# A nanobody against the nucleoid-associated protein KTR9_0362

The site on KTR9_0362, an actinomycete protein, places a cluster of carboxylates beside exposed leucines on a short stretch of helix and loop. Charged groups are costly to withdraw from water, whereas nonpolar groups favor burial, and a binder had to accommodate both within a small area.

Target sequence: MAGLLAQAQQMQEKLLSAQNEIAATEVVGSAGNGLVTVTGNGTGEVTAVTIDPKVVDPDDVETLQDLLLGALADLSEKREQLASEKMGPLAGGLGGGLPGLGG

Starting nanobody: QVQLVESGGGLVQPGGSLRLSCAASGFTISSGLMSWVRQAPGEGFEWVSSILRSGRIIDGDSAKGRFTTSRDDAKNTLYLQMSNLQPEDTGVYYCATLNRSSPGESRESWGQGTQVTVSS

Structure prediction before any mutation:
Amino acid sequence: MAGLLAQAQQMQEKLLSAQNEIAATEVVGSAGNGLVTVTGNGTGEVTAVTIDPKVVDPDDVETLQDLLLGALADLSEKREQLASEKMGPLAGGLGGGLPGLGG
Amino acid sequence: QVQLVESGGGLVQPGGSLRLSCAASGFTISSGLMSWVRQAPGEGFEWVSSILRSGRIIDGDSAKGRFTTSRDDAKNTLYLQMSNLQPEDTGVYYCATLNRSSPGESRESWGQGTQVTVSS
Repeated sequence: MAGLLAQAQQMQEKLLSAQNEIAATEVVGSAGNGLVTVTGNGTGEVTAVTIDPKVVDPDDVETLQDLLLGALADLSEKREQLASEKMGPLAGGLGGGLPGLGG
Repeated sequence: QVQLVESGGGLVQPGGSLRLSCAASGFTISSGLMSWVRQAPGEGFEWVSSILRSGRIIDGDSAKGRFTTSRDDAKNTLYLQMSNLQPEDTGVYYCATLNRSSPGESRESWGQGTQVTVSS
């Protein structure tokens, strides 16, 4: 009984540590081989956008929209990969006794 | 199904010229961003040039003054006219597109590439 409680507490501490590490990690999504980039942290906050001035064209706003959507999608994919990398070992440990916490 | 097929590569002497073609199918090339990207042996990808949906061309540093990008909408084909080629231009040249695959989503697609070798 006491060993199960200690194991559960240790698992909770590992999950919190992984979540904190994810939140502190900078992630960059890009499109057009760098023409647009979007930077965020692992929790979903967007902190920076870069746009190459060459793609800024009042007569072609749709291309800029496509680049932004592509960069945001790439950011989202990289965030998912980050979460899987940090939570995957924990979900493997949980899979033996508890429902997984990760995505 | 989006497909891009590059052609026109080959062996050329320094100072020579080549014209690359990228035949597109499954979409209209004027509906999105079209790009030329290259990869030299043992290196990462380098952006060469793009043509915007509007037809406006933007060039990377490697293309300035030597390479001309164009688009033939009737043939659904992207071109790269390369002149004054140097050994540093050796690599595989890829055609790439970024267009909207569904509402709120953009998708990049790449061709298989065509080899350009510049050697004395």

All complexes were modelled and all outcomes computed, not measured. Numbering is sequential along each chain and follows no antibody scheme. Every replacement was made in the binder, starting from the best design so far, the incumbent.

Initially, the binder's Arg53, Ser54, Arg56 and Arg100 faced the target's acids, while its Leu33, Trp47, Ile58 and Leu98 lay against the target's leucines.

## The CDR loops and the acidic patch

Step 1 introduced L33E, R56K and G104M and gave a poorer predicted binder. No reliable pose emerged. Leu33 in CDR1 had rested on target Thr63 and Leu67, an unpromising setting for a carboxylate, and Arg56 in CDR2 had bonded to target Asp57 and the Lys54 backbone. Gly104 in CDR3 had only grazed target Leu69.

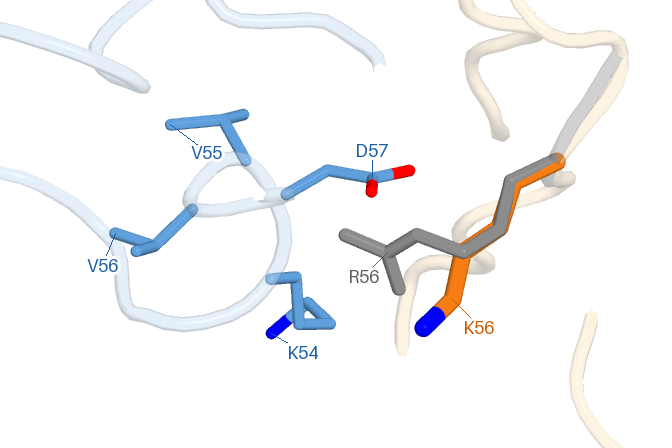
R56K overlaid on the earlier pose near target Lys54 and Asp57, with the old side chain gray, the new one orange and the target blue. Here and below, any dashes link polar atoms that lie close in one sampled model; the description keeps to bonds found in a majority of the models.

With R53S, N99S and S106D in step 2, the modelled interface deteriorated sharply and could not be placed with confidence. Serine could not reproduce the salt bridges from Arg53 to target Asp60 and Glu62. Aspartate at 106 may also have been repelled by target Asp66, whose backbone Ser106 had bonded. Asn99 had been peripheral.

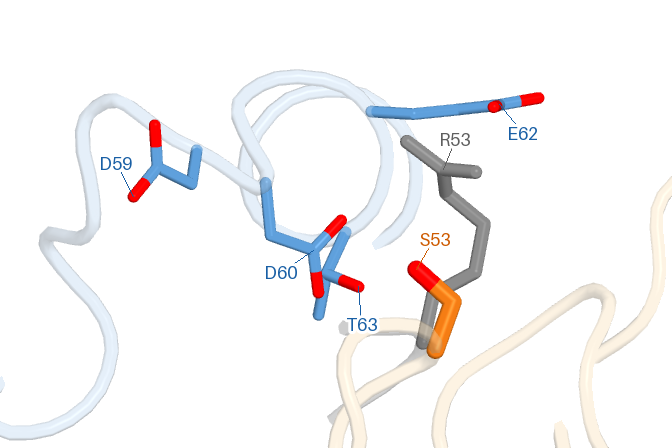
R53S overlaid on the earlier pose near target Asp60 and Glu62.

Step 3, L33Y with R53K, was predicted to stabilize the complex and became the incumbent. Tyr33 kept the leucine's contacts and extended to target Gly32. Lys53 bridged target Glu62 and Asp66 instead of Asp60 and Glu62, and made backbone hydrogen bonds with Asp60 and Thr63. Binder Leu52 also settled onto target Thr63, although Glu108 lost its bond to target Gly32. Broader packing and a repositioned charge may both have contributed.

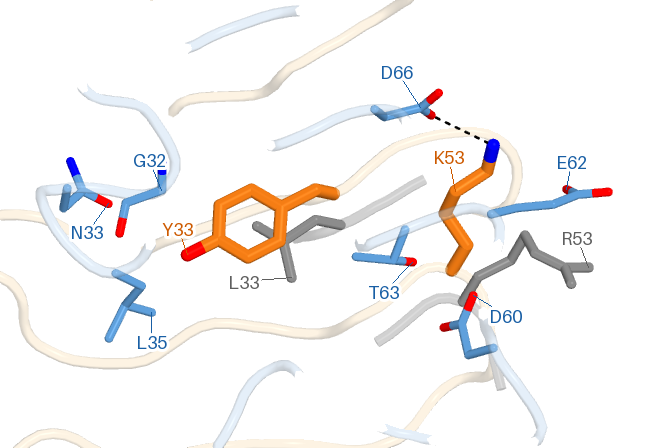
L33Y and R53K with target Gly32, Glu62, Thr63 and Asp66.

R56K and E108H, in step 4, were far inferior by the score. Lys56 retained the hydrogen bond to the target's Lys54 backbone but lost the salt bridge to Asp57, and His108 made no lasting contact. Binder Lys53 also lost its bridge to target Asp66, suggesting that the disturbance spread along CDR2.

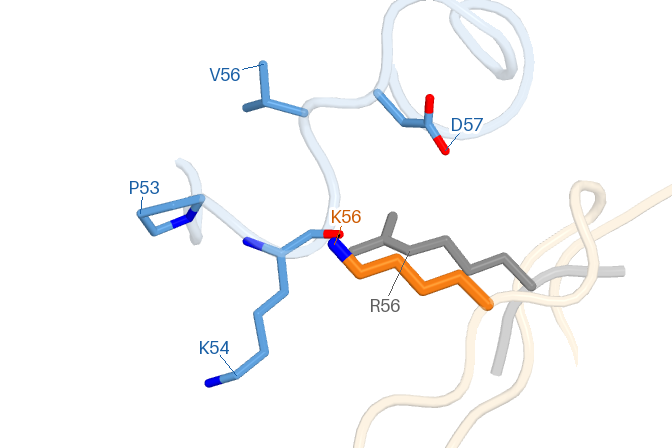
R56K beside target Lys54 and Asp57.

Step 5 combined S35A and R100F and was predicted to destabilize the complex severely, leaving no dependable pose. Alanine lacked the hydroxyl with which Ser35 had bonded to target Asn33. Phenylalanine might have covered target Leu69, as Arg100 had, but could not pair with Asp66.

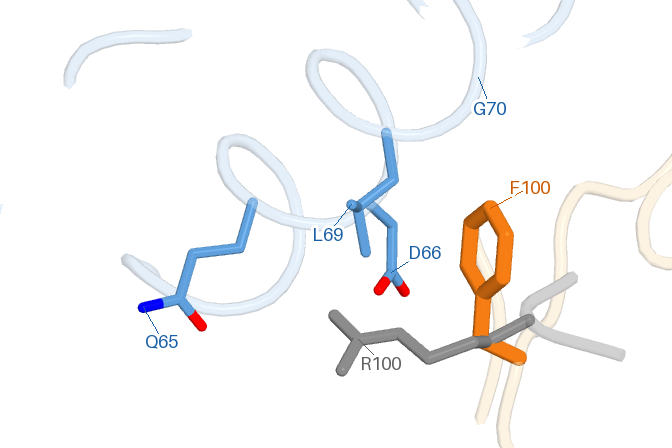
R100F near target Asp66 and Leu69.

In step 6, K53R, I58V and L98P produced a much poorer predicted binder. Its placement was uncertain. Arginine at 53 had supported binding in the starting model, so suspicion fell more on valine, which shortened a side chain lying against target Lys54, and proline, which constrained CDR3 where Leu98 had met target Leu67.

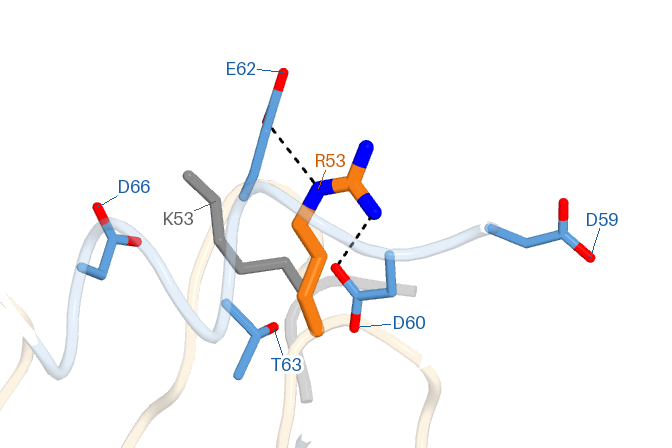
K53R near target Asp60, Glu62 and Asp66.

## The packing residues and the neighboring polar contacts

The modelled interface deteriorated greatly with Y33F and E108Y in step 7. No convincing pose remained. Tyr33 had covered target Gly32, Thr63 and Leu67 without a hydrogen bond, and Glu108 had scarcely reached Gly32, so the earlier contacts did not explain a loss this large.

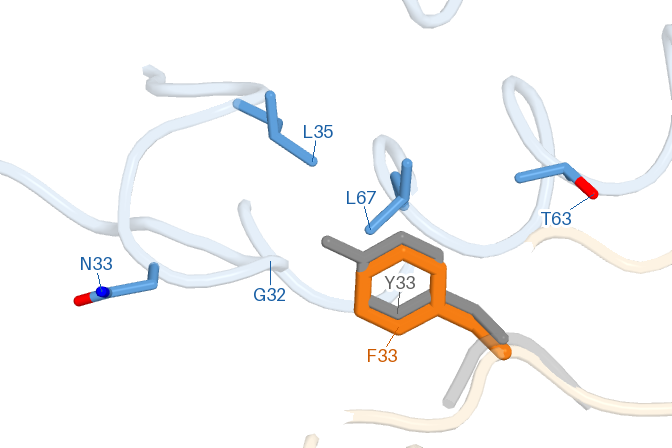
Y33F near target Gly32, Thr63 and Leu67.

Step 8, L52F with R56F, was far inferior by the score. The binding arrangement was unresolved. A ring may have been too bulky where Leu52 had touched target Thr63, and Phe56 offered neither charge for target Asp57 nor a side-chain donor for the Lys54 backbone.

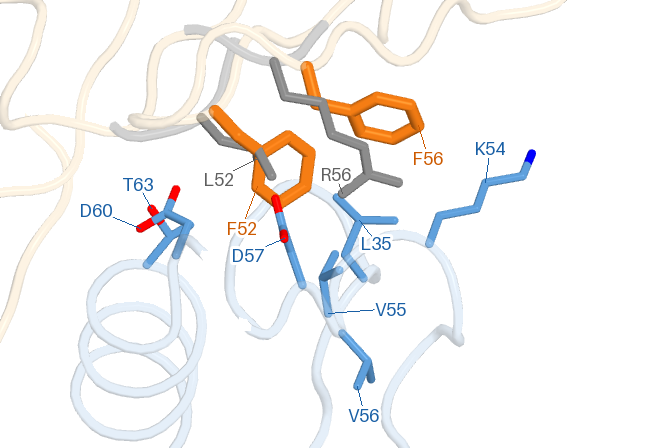
L52F and R56F near target Lys54, Asp57 and Thr63.

S54E and G104P, tested in step 9, were predicted to destabilize the complex strongly. The model found no secure pose. Ser54 had hydrogen-bonded to target Asp60, so glutamate probably brought like charges together, while proline may have distorted CDR3 near target Leu69.

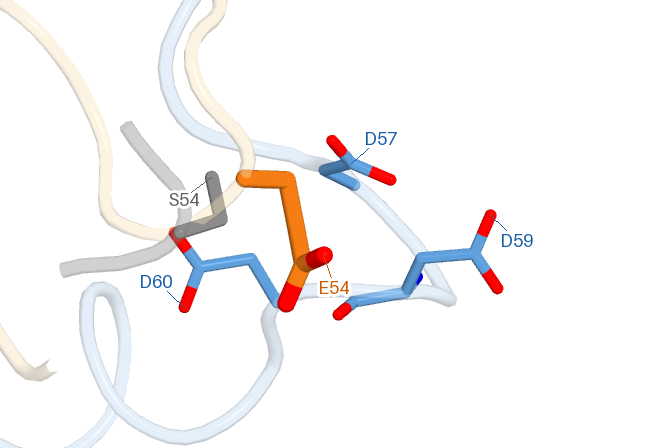
S54E near target Asp57, Asp59 and Asp60.

Step 10 made K53L, R56Y and R100G and yielded a far poorer predicted binder. It had no credible placement. The binder had given up the cations that paired with target Asp57, Glu62 and Asp66, plausibly leaving those acids uncompensated.

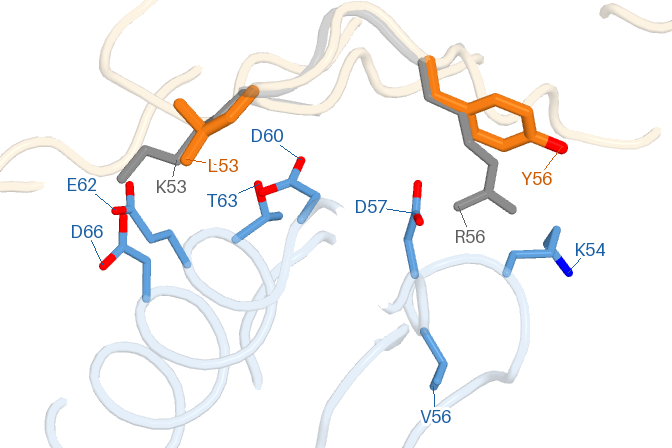
K53L and R56Y overlaid on the earlier pose near target Asp57, Glu62 and Asp66.

With L52P and R56Y in step 11, the modelled interface deteriorated markedly and lacked a trustworthy pose. Proline may have reshaped CDR2 over target Thr63, and tyrosine could not form a salt bridge with target Asp57.

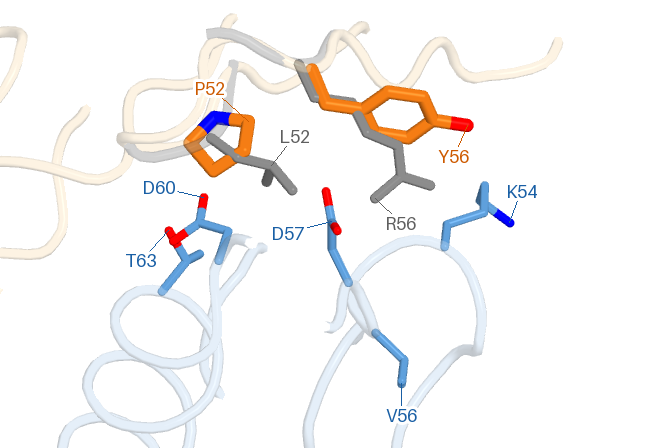
L52P and R56Y overlaid on the earlier pose near target Asp57 and Thr63.

Step 12 paired Y33D with S35L and was greatly inferior by the score. Again the pose was undetermined. Aspartate put a charge where the ring had covered target Leu67, and leucine removed the hydroxyl bonded to target Asn33; either could have been costly.

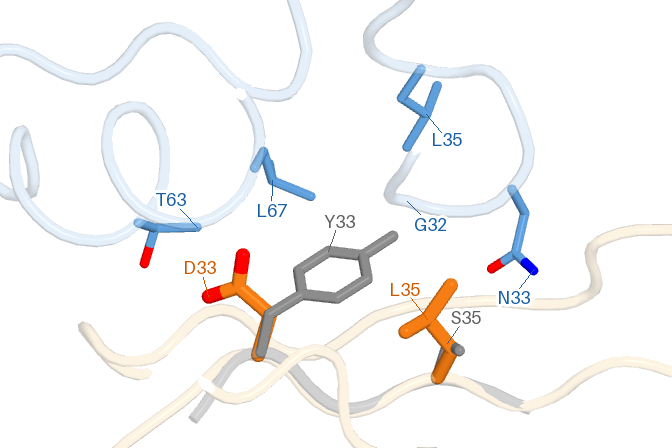
Y33D and S35L overlaid on the earlier pose near target Asn33 and Leu67.

## The rim of the interface

Step 13, S31K with G104T, gave a better predicted binder and was carried forward. Lys31 in CDR1 brushed target Asp66, which serine had not steadily reached, and Thr104 was as marginal to target Leu69 as glycine had been. Such faint contacts did not account for the gain.

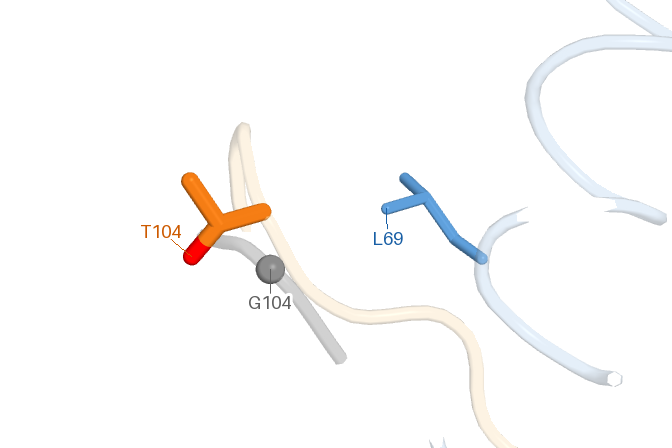
G104T beside target Leu69.

S54H, E105R and S106V left the score essentially unchanged in step 14 and were not retained. His54 kept contact with target Asp60 and added hydrogen bonds to Glu62 and the Asp59 backbone. In CDR3, Val106 stayed on target Leu69 but lost the serine's bond to the Asp66 backbone, and Arg105 made no persistent contact. Gains and losses may have cancelled.

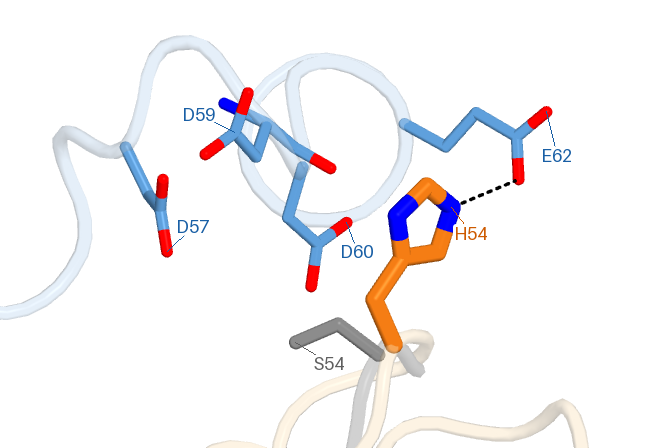
S54H with target Asp59, Asp60 and Glu62.

In step 15, K31S, S54H and N99R improved the modelled interface, and this design became the incumbent. His54 again reached the target's Asp59 backbone while holding Asp60. The restored Ser31 and the new Arg99 only skimmed target Asp66. Binder Arg56 exchanged its salt bridge with target Asp57 for packing there, and now bonded to the target's Val56 backbone. The histidine's reach and the arginine's charge were plausible contributors, but neither was isolated.

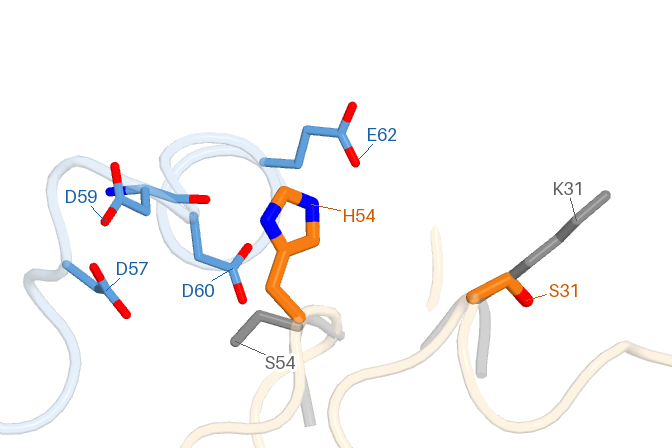
S54H and K31S, shown with target Asp59 and Asp60.

Step 16, comprising G32A, E105R and S106V, was predicted to leave stability about the same and was set aside. Neither Ala32 nor Arg105 engaged the target steadily. Val106 lost the backbone hydrogen bond but lay against target Asp66 and Leu69, perhaps in compensation.

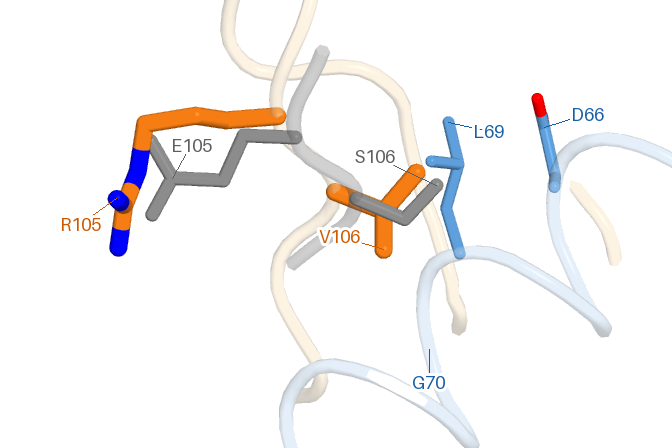
S106V and E105R near target Asp66 and Leu69.

D59E and L98M, in step 17, gave a comparable predicted binder, and the incumbent stood. Glu59 in CDR2, like the aspartate, hardly reached target Lys54. Met98 kept target Leu67 and traded Asp66 for Gly70, consistent with room for either aliphatic side chain. New hydrogen bonds from binder Trp47 and Ser50 to target Asn33 brought no net gain.

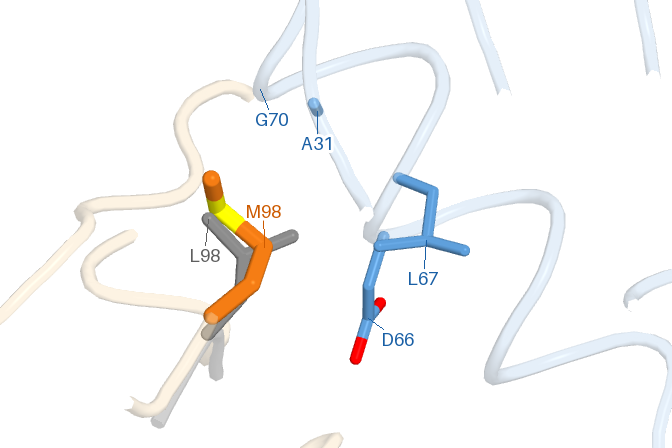
L98M beside target Asp66, Leu67 and Gly70.

## The interface as a whole

The best design came from step 15 and carried L33Y, R53K, S54H, N99R and G104T. It was a far better predicted binder than the start, although its modelled interface was only moderately confident.

Final nanobody: QVQLVESGGGLVQPGGSLRLSCAASGFTISSGYMSWVRQAPGEGFEWVSSILKHGRIIDGDSAKGRFTTSRDDAKNTLYLQMSNLQPEDTGVYYCATLRRSSPTESRESWGQGTQVTVSS

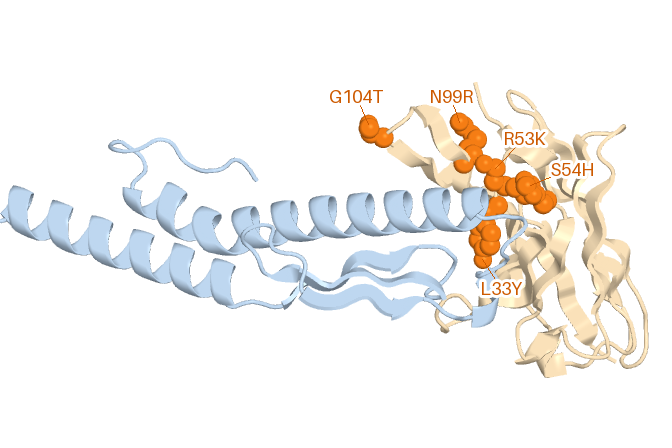
The final complex, with the target pale blue, the binder pale orange and side chains differing from the start as orange spheres.

The predictions favored binder cations along the target's acids: Lys53 between Glu62 and Asp66, Arg100 at Asp66, and Arg56 beside Asp57, where a salt bridge itself appeared dispensable. Binder position 54 suited a hydrogen-bonding residue, histidine or serine, against target Asp60, and Ser35 supplied a small polar partner for target Asn33.

Favored packing came from binder Tyr33 and Leu52 on target Thr63, Tyr33 and leucine or methionine at 98 on target Leu67, and framework Trp47 and CDR2 Ile58 around target Lys54. Binder position 106 accepted serine or valine beside target Leu69.

The predictions disfavored designs with acids at binder positions 33, 54 or 106, proline at 52, 98 or 104, uncharged residues at 53 or 100, or any tested substitute for Ser35 or Arg56. Because replacements were always made in combination, these preferences remain inferences.